# Substitutions in a minibinder against a DinB family protein

The target is a DinB family protein from Flavobacteriaceae.

Target sequence: MINEQTIRSLLKKHLAGGEAFIPLEELLSEITFERIGERPYNLPYSFYELFYHIAFAQKDILKFCVSEDYTAPNWPDAYWPDKQRPKTESEWKQLKQEYLDDRKQLQDLAETASLTETVPTGDGQTLMRELLLVIEHTAYHTGQLVVVLRLLGLKGS

Starting binder sequence: SPDIDDAYFQVQRRLSDDDTPEEVARKALKFVRENFPDLSEEETINLAQELVVRVLINRDPDLAGKDREDVAEIAEALLEDVLDD

The predicted pose of the binder on its target:
């Protein structure tokens, strides 16, 4: 019989990553700023574009879960950057930090909030469902990041 | 640029677990109209139908074993009902 604390621990572990594959955070150390905007072999995205998309979708879900007055961003334009690369290295570092901070807040929600109650600004969605969507969406696009890194020759083994 | 997988994710974001097939169809059509305003009416309905089929197969065990053509007919009928509203 699974209790609530076991469910919370599993959600937190899967939000942190590393359960099925090497965590996204390790891929961030393998990309270089000079290569971050390349779209190898005519792929329709670069490492930066995919990571921006992951970070934005995560922030969108976090805001949906915690805001009293949530408004959905304009899709698709808000969910993808205007350019293939960040304008500056400082902008890139800030995006990485925002991703980590938001992921930490989601982990905190997994530990403390009601998993089965509906999100107040939603239309029947539960917090647990939203946390699972973040995990699944991140995993999907992390697979694409690995492919980009390998095509750039930056993924070790 | 958006693709069908990103659109599917966005439709799923708008659904609850308790949505009926009719509610799924209504939300999918609304999403396509709001986010693909340049599509023709036929293109809008076709895209919404494609999204509805994917959601229904994912949610309904009775539909999981059916041919995709049969599920598409169900989705088409649902969208026709929604369009009459």
């Amino acid at each position: 019989m699974i209790n609530e604390q076991t469910i919370r621990s599993l959600l937190k572990k899967h939000l942190a990553g590393g359960e099925a594959f090497i965590p996204l955070e390790e891929l961030l150390s393998e990309i270089t700023f000079e290569r971050i905007g390349e779209r190898p072999y005519n792929l329709p995205y670069s490492f930066y574009e995919l990571f921006y998309h992951i970070a934005f979708a995560q922030k969108d879900i976090l805001k949906f879960c915690v805001s009293e007055d949530y408004t959905a961003p304009n899709w698709p334009d808000a969910y993808w950057p205007d350019k293939q690369r960040p304008k500056t290295e400082s902008e890139w570092k800030q995006l990485k930090q925002e991703y980590l901070d938001d992921r930490k807040q989601l982990q905190d929600l997994a530990e403390t909030a009601s998993l089965t109650e509906t999100v107040p600004t939603g239309d029947g969605q539960t917090l647990m469902r939203e946390l699972l969507l973040v995990i699944e969406h991140t995993a999907y696009h992390t697979g694409q990041l690995v492919v980009v890194l390998r095509l750039l020759g930056l993924k070790g083994s | 640029s958006p693709d069908i997988d990103d659109a599917y994710f966005q439709v799923q974001r708008r659904l609850s677990d308790d949505d009926t097939p009719e509610e799924v169809a209504r939300k999918a059509l609304k999403f396509v109209r709001e986010n693909f305003p340049d599509l023709s009416e036929e293109e809008t309905i076709n895209l919404a139908q494609e999204l509805v089929v994917r959601v229904l197969i994912n949610r309904d065990p009775d539909l999981a074993g059916k041919d995709r053509e049969d599920v598409a007919e169900i989705a088409e009928a649902l969208l026709e009902d929604v369009l009459d509203d």

Every structure and outcome described here is a computer prediction, and none has been measured in the laboratory.

## Y8→H

The binder's Y8, in helix 1, has no consistent contact with the target. Histidine here is predicted to stabilize the complex, and this mutant becomes the working design. H8 makes no steady contact either, and binder R13 loses its backbone hydrogen bond to target Q125, so the contacts do not explain the gain.

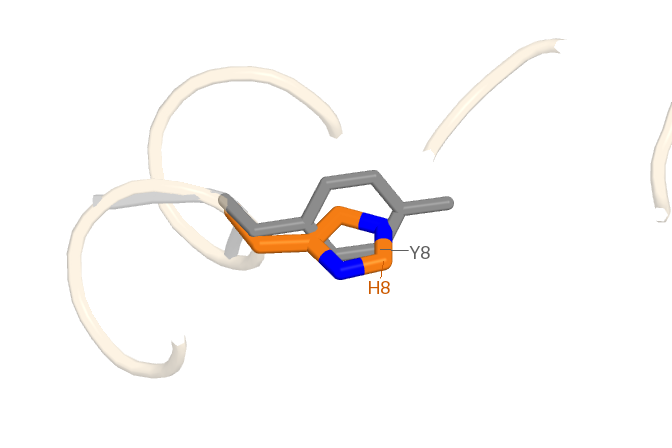
Y8→H, with the old side chain gray and the new one orange; target residues are blue in these close-ups, but none is near enough to appear here. Only one of the repeated predictions is pictured each time, with dashes for its possible hydrogen bonds; some don't hold up in repeat predictions, and the text doesn't count them.

## S16→N + F31→M

Binder S16, in the loop after helix 1, rests against target G124, and F31, in helix 2, packs on target W75. The pair is predicted to destabilize the complex severely, leaving no reliable binding pose. Asparagine may be too bulky beside the glycine, or methionine may be a poor substitute for a flat ring against tryptophan.

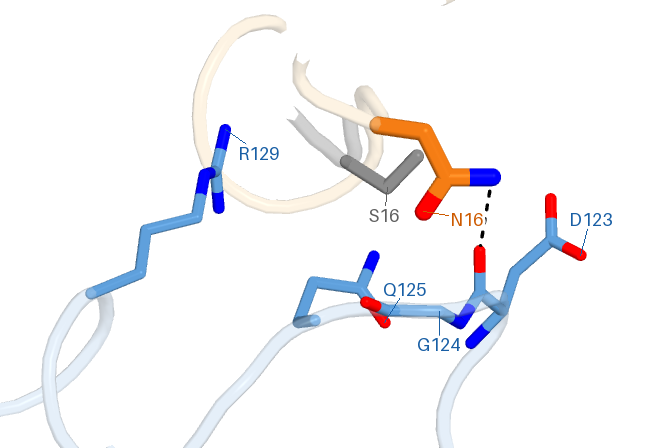
S16→N with target D123, G124, Q125 and R129.

## A7→Q + Q12→H + F36→I

Binder A7 in helix 1 and F36 in the loop after helix 2 both contact target W75. Q12, in helix 1, hydrogen-bonds to target R129 through backbone and side chain. Together the substitutions are predicted to destabilize the complex.

Q7 still touches the tryptophan, and H12 keeps both kinds of hydrogen bond while adding packing against target R129 and L133. I36, however, only grazes target W75. That thinner packing may outweigh the added contacts, though no substitution is tested alone.

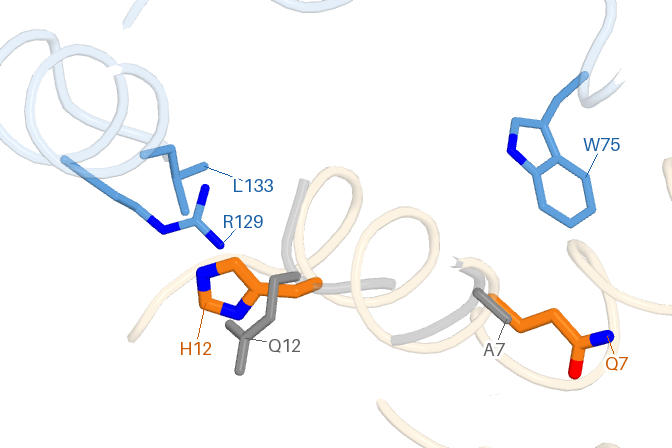
Q12→H and A7→Q with target W75, R129 and L133.

## D6→E + L15→P + F36→L

In helix 1, binder D6 lightly brushes target H53, W75, W80 and H141. The loop residue L15 makes backbone hydrogen bonds to target Q125 and R129, and F36 lies against target W75. A large destabilization is predicted, and the binder cannot be placed with confidence. Proline is a plausible cause, since it lacks a backbone NH and restricts the loop's shape, but the other substitutions may contribute.

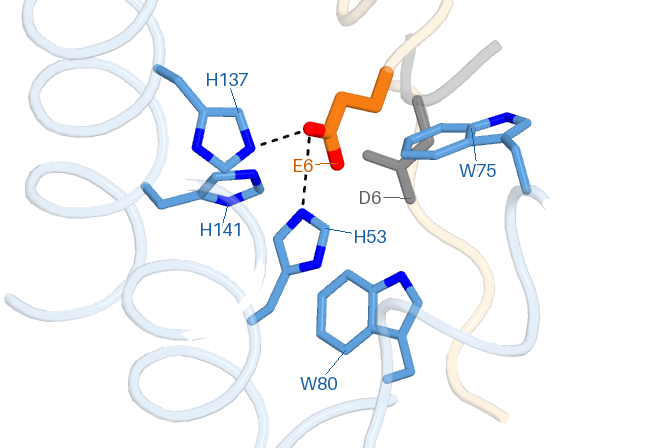
D6→E with target H53, W75, W80, H137 and H141.

## A7→E + F9→M + L15→A

Binder A7 touches target W75, F9 in helix 1 packs on target L133 and H137, and the backbone of L15 bonds to target Q125 and R129. This mutant is predicted to be far less stable in complex, with no dependable pose. It puts a charge beside the tryptophan, removes an aromatic ring and shortens a loop side chain, and any of these could be costly.

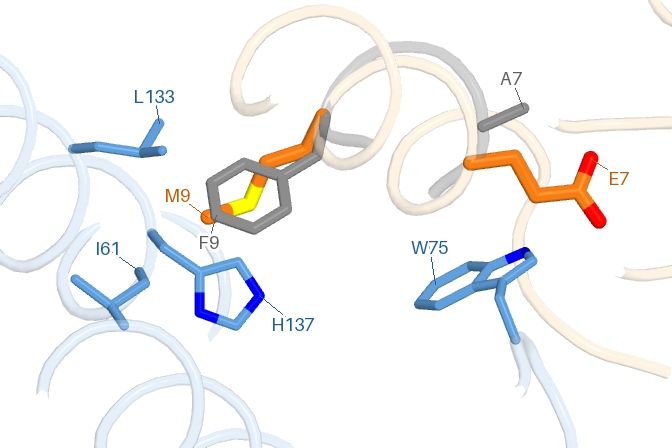
F9→M and A7→E with target I61, W75, L133 and H137.

## D17→P

The binder's loop residue D17 forms a salt bridge with target R129. Proline alone is predicted to destabilize the complex greatly, and no convincing pose remains. The likely cost is the lost charge pair, perhaps compounded by distortion of a loop that also meets the arginine through its backbone.

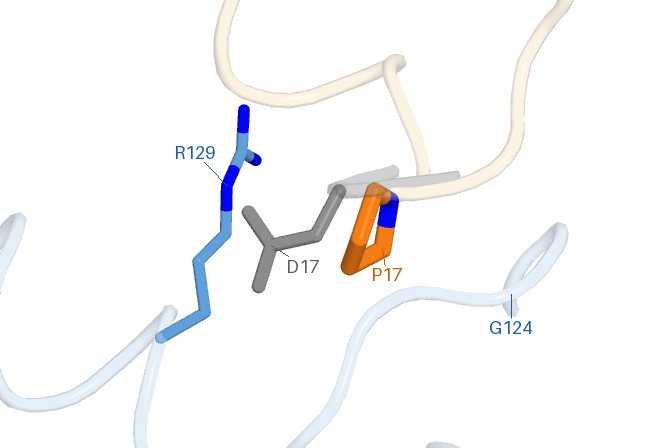
D17→P with target G124 and R129.

## L15→E

Binder L15 reaches target Q125 and R129 through backbone hydrogen bonds. With glutamate here, the prediction is a sharp loss of complex stability and an unresolved binding pose. Glutamate could in principle make the same backbone bonds, so the leucine side chain probably matters indirectly, perhaps by anchoring the loop to the binder's hydrophobic core. An acid near target R129 does not appear to compensate.

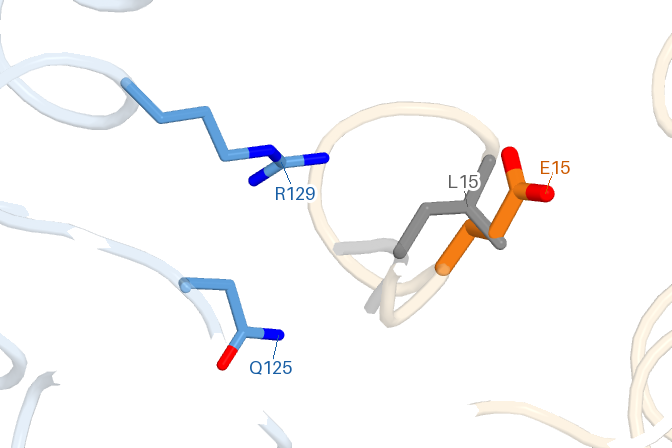
L15→E with target Q125 and R129.

## Q10→R + R13→K + F31→I

In helix 1, binder Q10 packs on target W75 and Y79, while R13 forms salt bridges with target D60 and E130 and lies against I61. Binder F31 contacts target W75. The combination is predicted to destabilize the complex strongly, and its geometry becomes uncertain. Lysine keeps the charge but may not span both acids as arginine's broad guanidinium group does. The two changes beside the tryptophan could matter just as much.

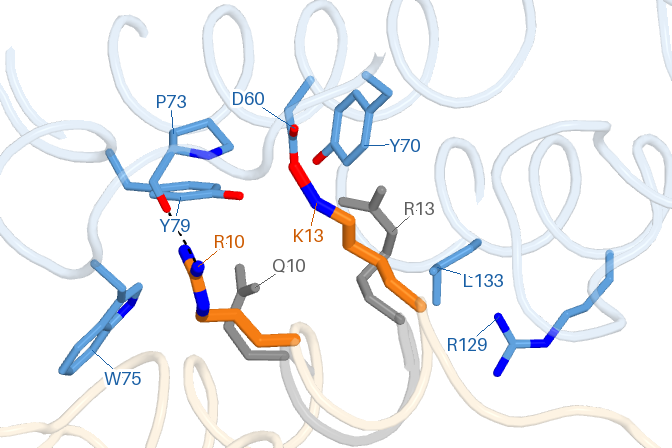
R13→K and Q10→R with target D60, Y70, P73, W75, Y79, R129 and L133.

## F9→A + D17→E + N35→D

Binder F9 covers target L133 and H137, D17 pairs with target R129, and N35 in helix 2 rests on target W75. Predicted stability of the complex falls steeply, and no trustworthy pose emerges. Cutting phenylalanine back to alanine probably leaves a hydrophobic gap, although the longer acid at 17 and the new charge at 35 cannot be ruled out.

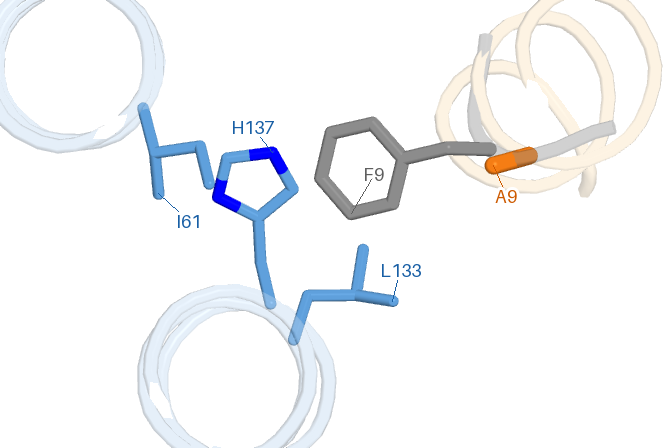
F9→A with target I61, L133 and H137.

## P2→V + Q12→M

Near the binder's N terminus, P2 packs on target W75 and P76, while Q12 hydrogen-bonds to target R129. These substitutions are predicted to destabilize the complex.

V2 keeps the proline's contacts, and binder R13 gains a hydrogen bond to target Y70. M12 retains the backbone bond to target R129 but loses the side-chain bond. That loss is the likelier explanation, as methionine is a poor hydrogen-bonding partner for arginine.

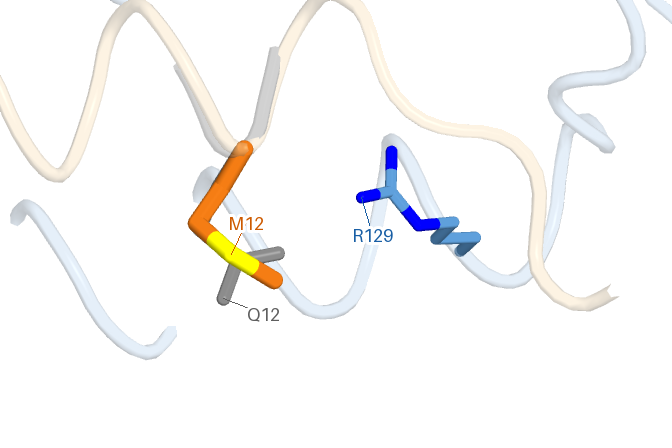
Q12→M with target R129.

## F31→L

Binder F31 sets its ring against target W75. Although leucine is also hydrophobic, this single substitution is predicted to destabilize the complex severely, and the binder has no well-defined placement. The earlier mutants with methionine or isoleucine here fared similarly. The position seems to need phenylalanine's size or flat aromatic face, whether to meet the tryptophan or to support the binder's own fold.

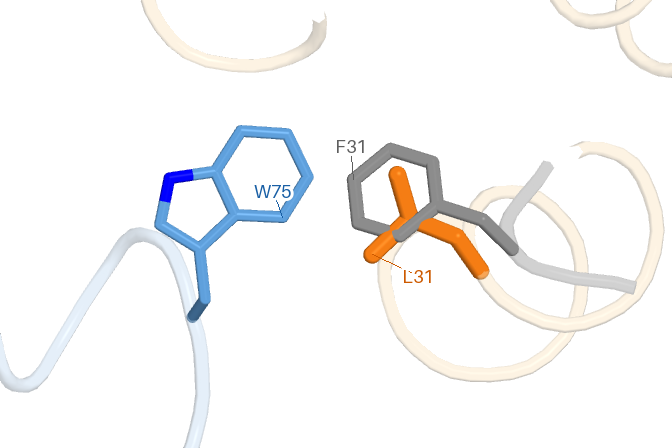
F31→L with target W75.

## Q10→Y + R13→V

Binder Q10 lies against target W75 and Y79, and R13 links target D60 and E130 while touching I61. The modelled complex is heavily destabilized, without a credible pose. Valine has neither the reach nor the charge to serve the two acids, and tyrosine may crowd the target's aromatic rings. Their separate effects are unknown.

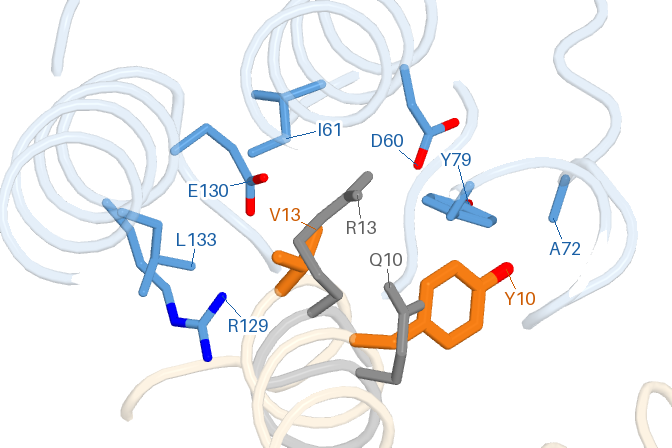
R13→V and Q10→Y with target D60, I61, A72, Y79, R129, E130 and L133.

## N35→Q + F36→L

The binder's N35 and F36, where helix 2 gives way to a loop, both pack on target W75. This pair is predicted to stabilize the complex and joins H8 in the working design.

Both new residues keep that packing, and Q35 adds hydrogen bonds to the backbone of target P73 and W75. Binder K27 gains a bond to the backbone of target D123, while the bonds from binder D5 to target Y140 and from binder L15 to target Q125 disappear. Glutamine's extra methylene probably brings its amide within reach of the target loop, though leucine may share the credit. Leucine's acceptance here also suggests that D6→E or L15→P drove the earlier loss.

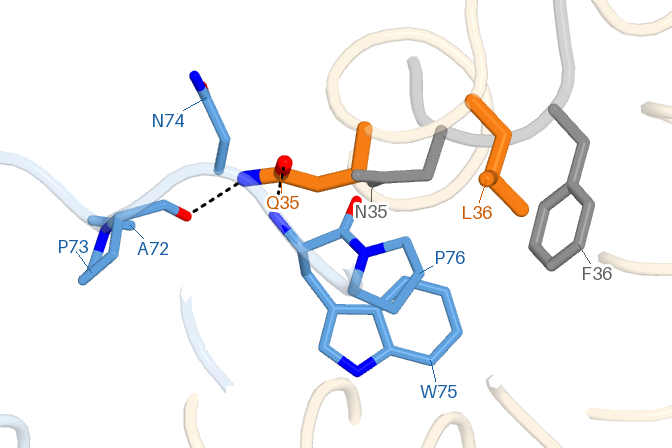
N35→Q and F36→L with target A72, P73, N74, W75 and P76.

## D6→T + F9→V

In the working design, binder D6 now packs on target W75, and F9 remains against target L133 and H137. The mutant is expected to destabilize the complex greatly and yields no reliable pose. Both new residues are β-branched, which helices tend to disfavor, and valine covers much less surface than phenylalanine. Either effect could be responsible.

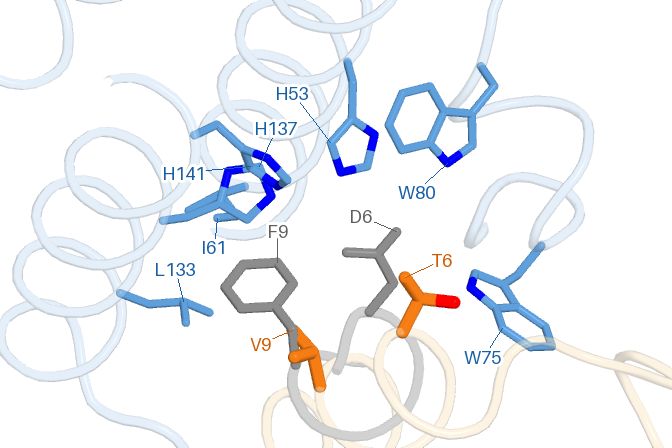
D6→T and F9→V with target H53, I61, W75, W80, L133, H137 and H141.

## R13→V + R14→I + F31→L

Binder R13 pairs with target D60 and E130, the backbone of R14 in helix 1 bonds to target Q125, and F31 meets target W75. A major destabilization is predicted, with the binding mode left undetermined. F31→L was very damaging alone and may suffice here, so this mutant says little about either arginine.

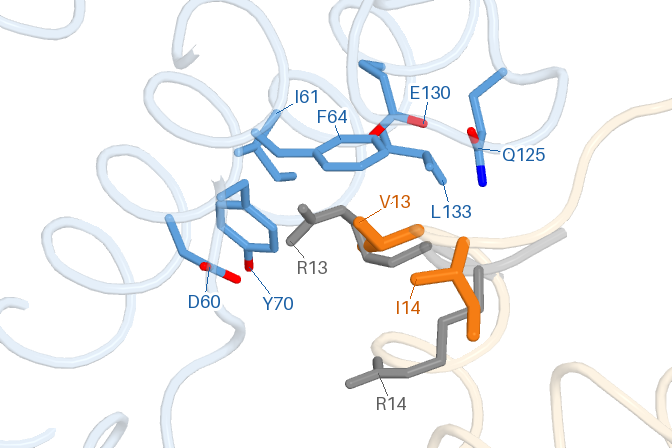
R13→V and R14→I with target D60, I61, F64, Y70, Q125, E130 and L133.

## K27→S

From helix 2, binder K27 forms a salt bridge with target D123 and a hydrogen bond to its backbone. Serine is predicted to destabilize the complex, though a pose persists. S27 makes no lasting target contact, and binder Q35 loses its bond to target P73. Lysine's length and charge probably secure this part of the interface and may help position the rest of the helix.

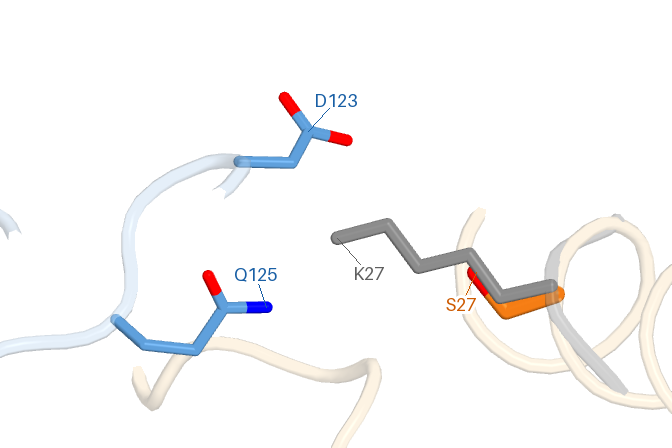
K27→S with target D123 and Q125.

## D6→P + Q10→I + R13→I

Along helix 1, binder D6 touches target W75, Q10 contacts target W75 and Y79, and R13 engages target D60, E130 and I61. The predicted complex is far less stable, and its arrangement is no longer clear. Proline may disrupt the helix, and isoleucine at 13 cannot form salt bridges, but no one substitution can be singled out.

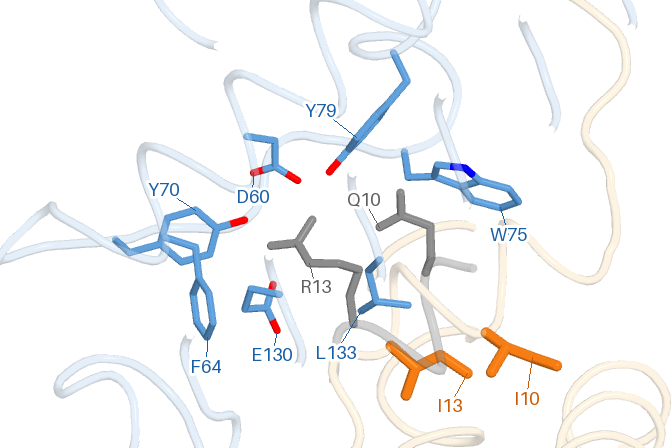
R13→I and Q10→I, with the mutant laid onto the earlier design's pose beside target D60, F64, Y70, W75, Y79, E130 and L133.

## P2→V + I4→M + L83→I

Binder P2 packs on target W75, whereas I4 in helix 1 and L83 in helix 4 have no regular target contact. The three substitutions are predicted to stabilize the complex and are carried into the working design.

V2 still rests on the tryptophan, and M4 and I83 make no steady contact, so the interface offers no clear explanation. The result does fit Q12→M, rather than P2→V, being the burden in their earlier pairing.

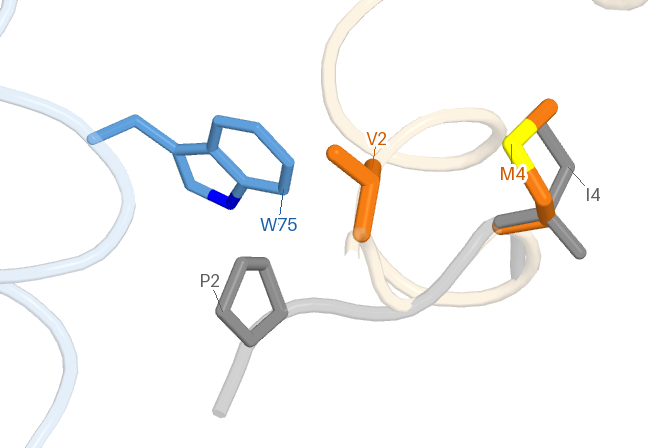
P2→V and I4→M beside target W75, with the old binder laid onto the new pose.

## What the target wants from a binder

The best design carries P2→V + I4→M + Y8→H + N35→Q + F36→L + L83→I. Its complex is predicted to be far more stable than the starting one, with a confidently modelled interface.

Final binder sequence: SVDMDDAHFQVQRRLSDDDTPEEVARKALKFVREQLPDLSEEETINLAQELVVRVLINRDPDLAGKDREDVAEIAEALLEDVIDD

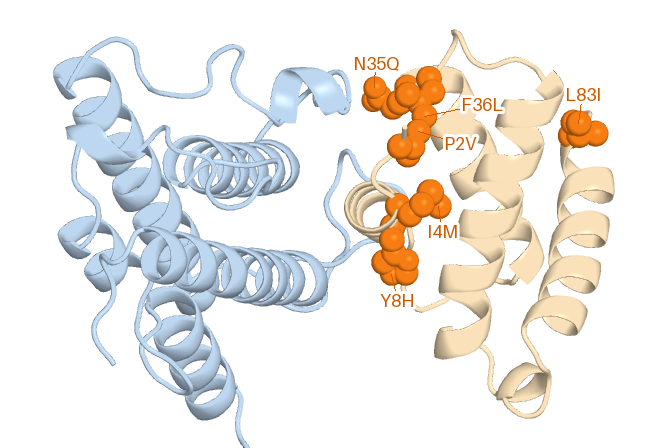
The whole final complex, with the target pale blue, the binder pale orange and side chains that differ from the start shown as orange spheres.

The predictions favor surrounding target W75, here with binder positions 2, 6, 7, 10, 31, 35 and 36. Phenylalanine at 31 has the most direct support. Glutamine at 35, which reaches the target's backbone, is favored together with leucine at 36.

They also favor keeping binder F9 as a large aromatic against target L133 and H137, and R13 as a long cation between target D60 and E130. Every mutant altering either is predicted to be much less stable, but each carries other substitutions too.

Around target R129, the preferred arrangement is a hydrogen-bonding side chain at binder position 12, aspartate at 17 and leucine at 15, which probably supports the loop. Small S16 sits against target G124, and K27 supplies a long, positive partner for target D123.

The predictions argue against proline at binder position 17, an acid at 15, leucine at 31 and a short, uncharged residue at 27. Less directly, they discourage stripping the ring from 9 or the charge from 13. Positions without steady target contacts remain worth exploring, since changes there accompany predicted gains.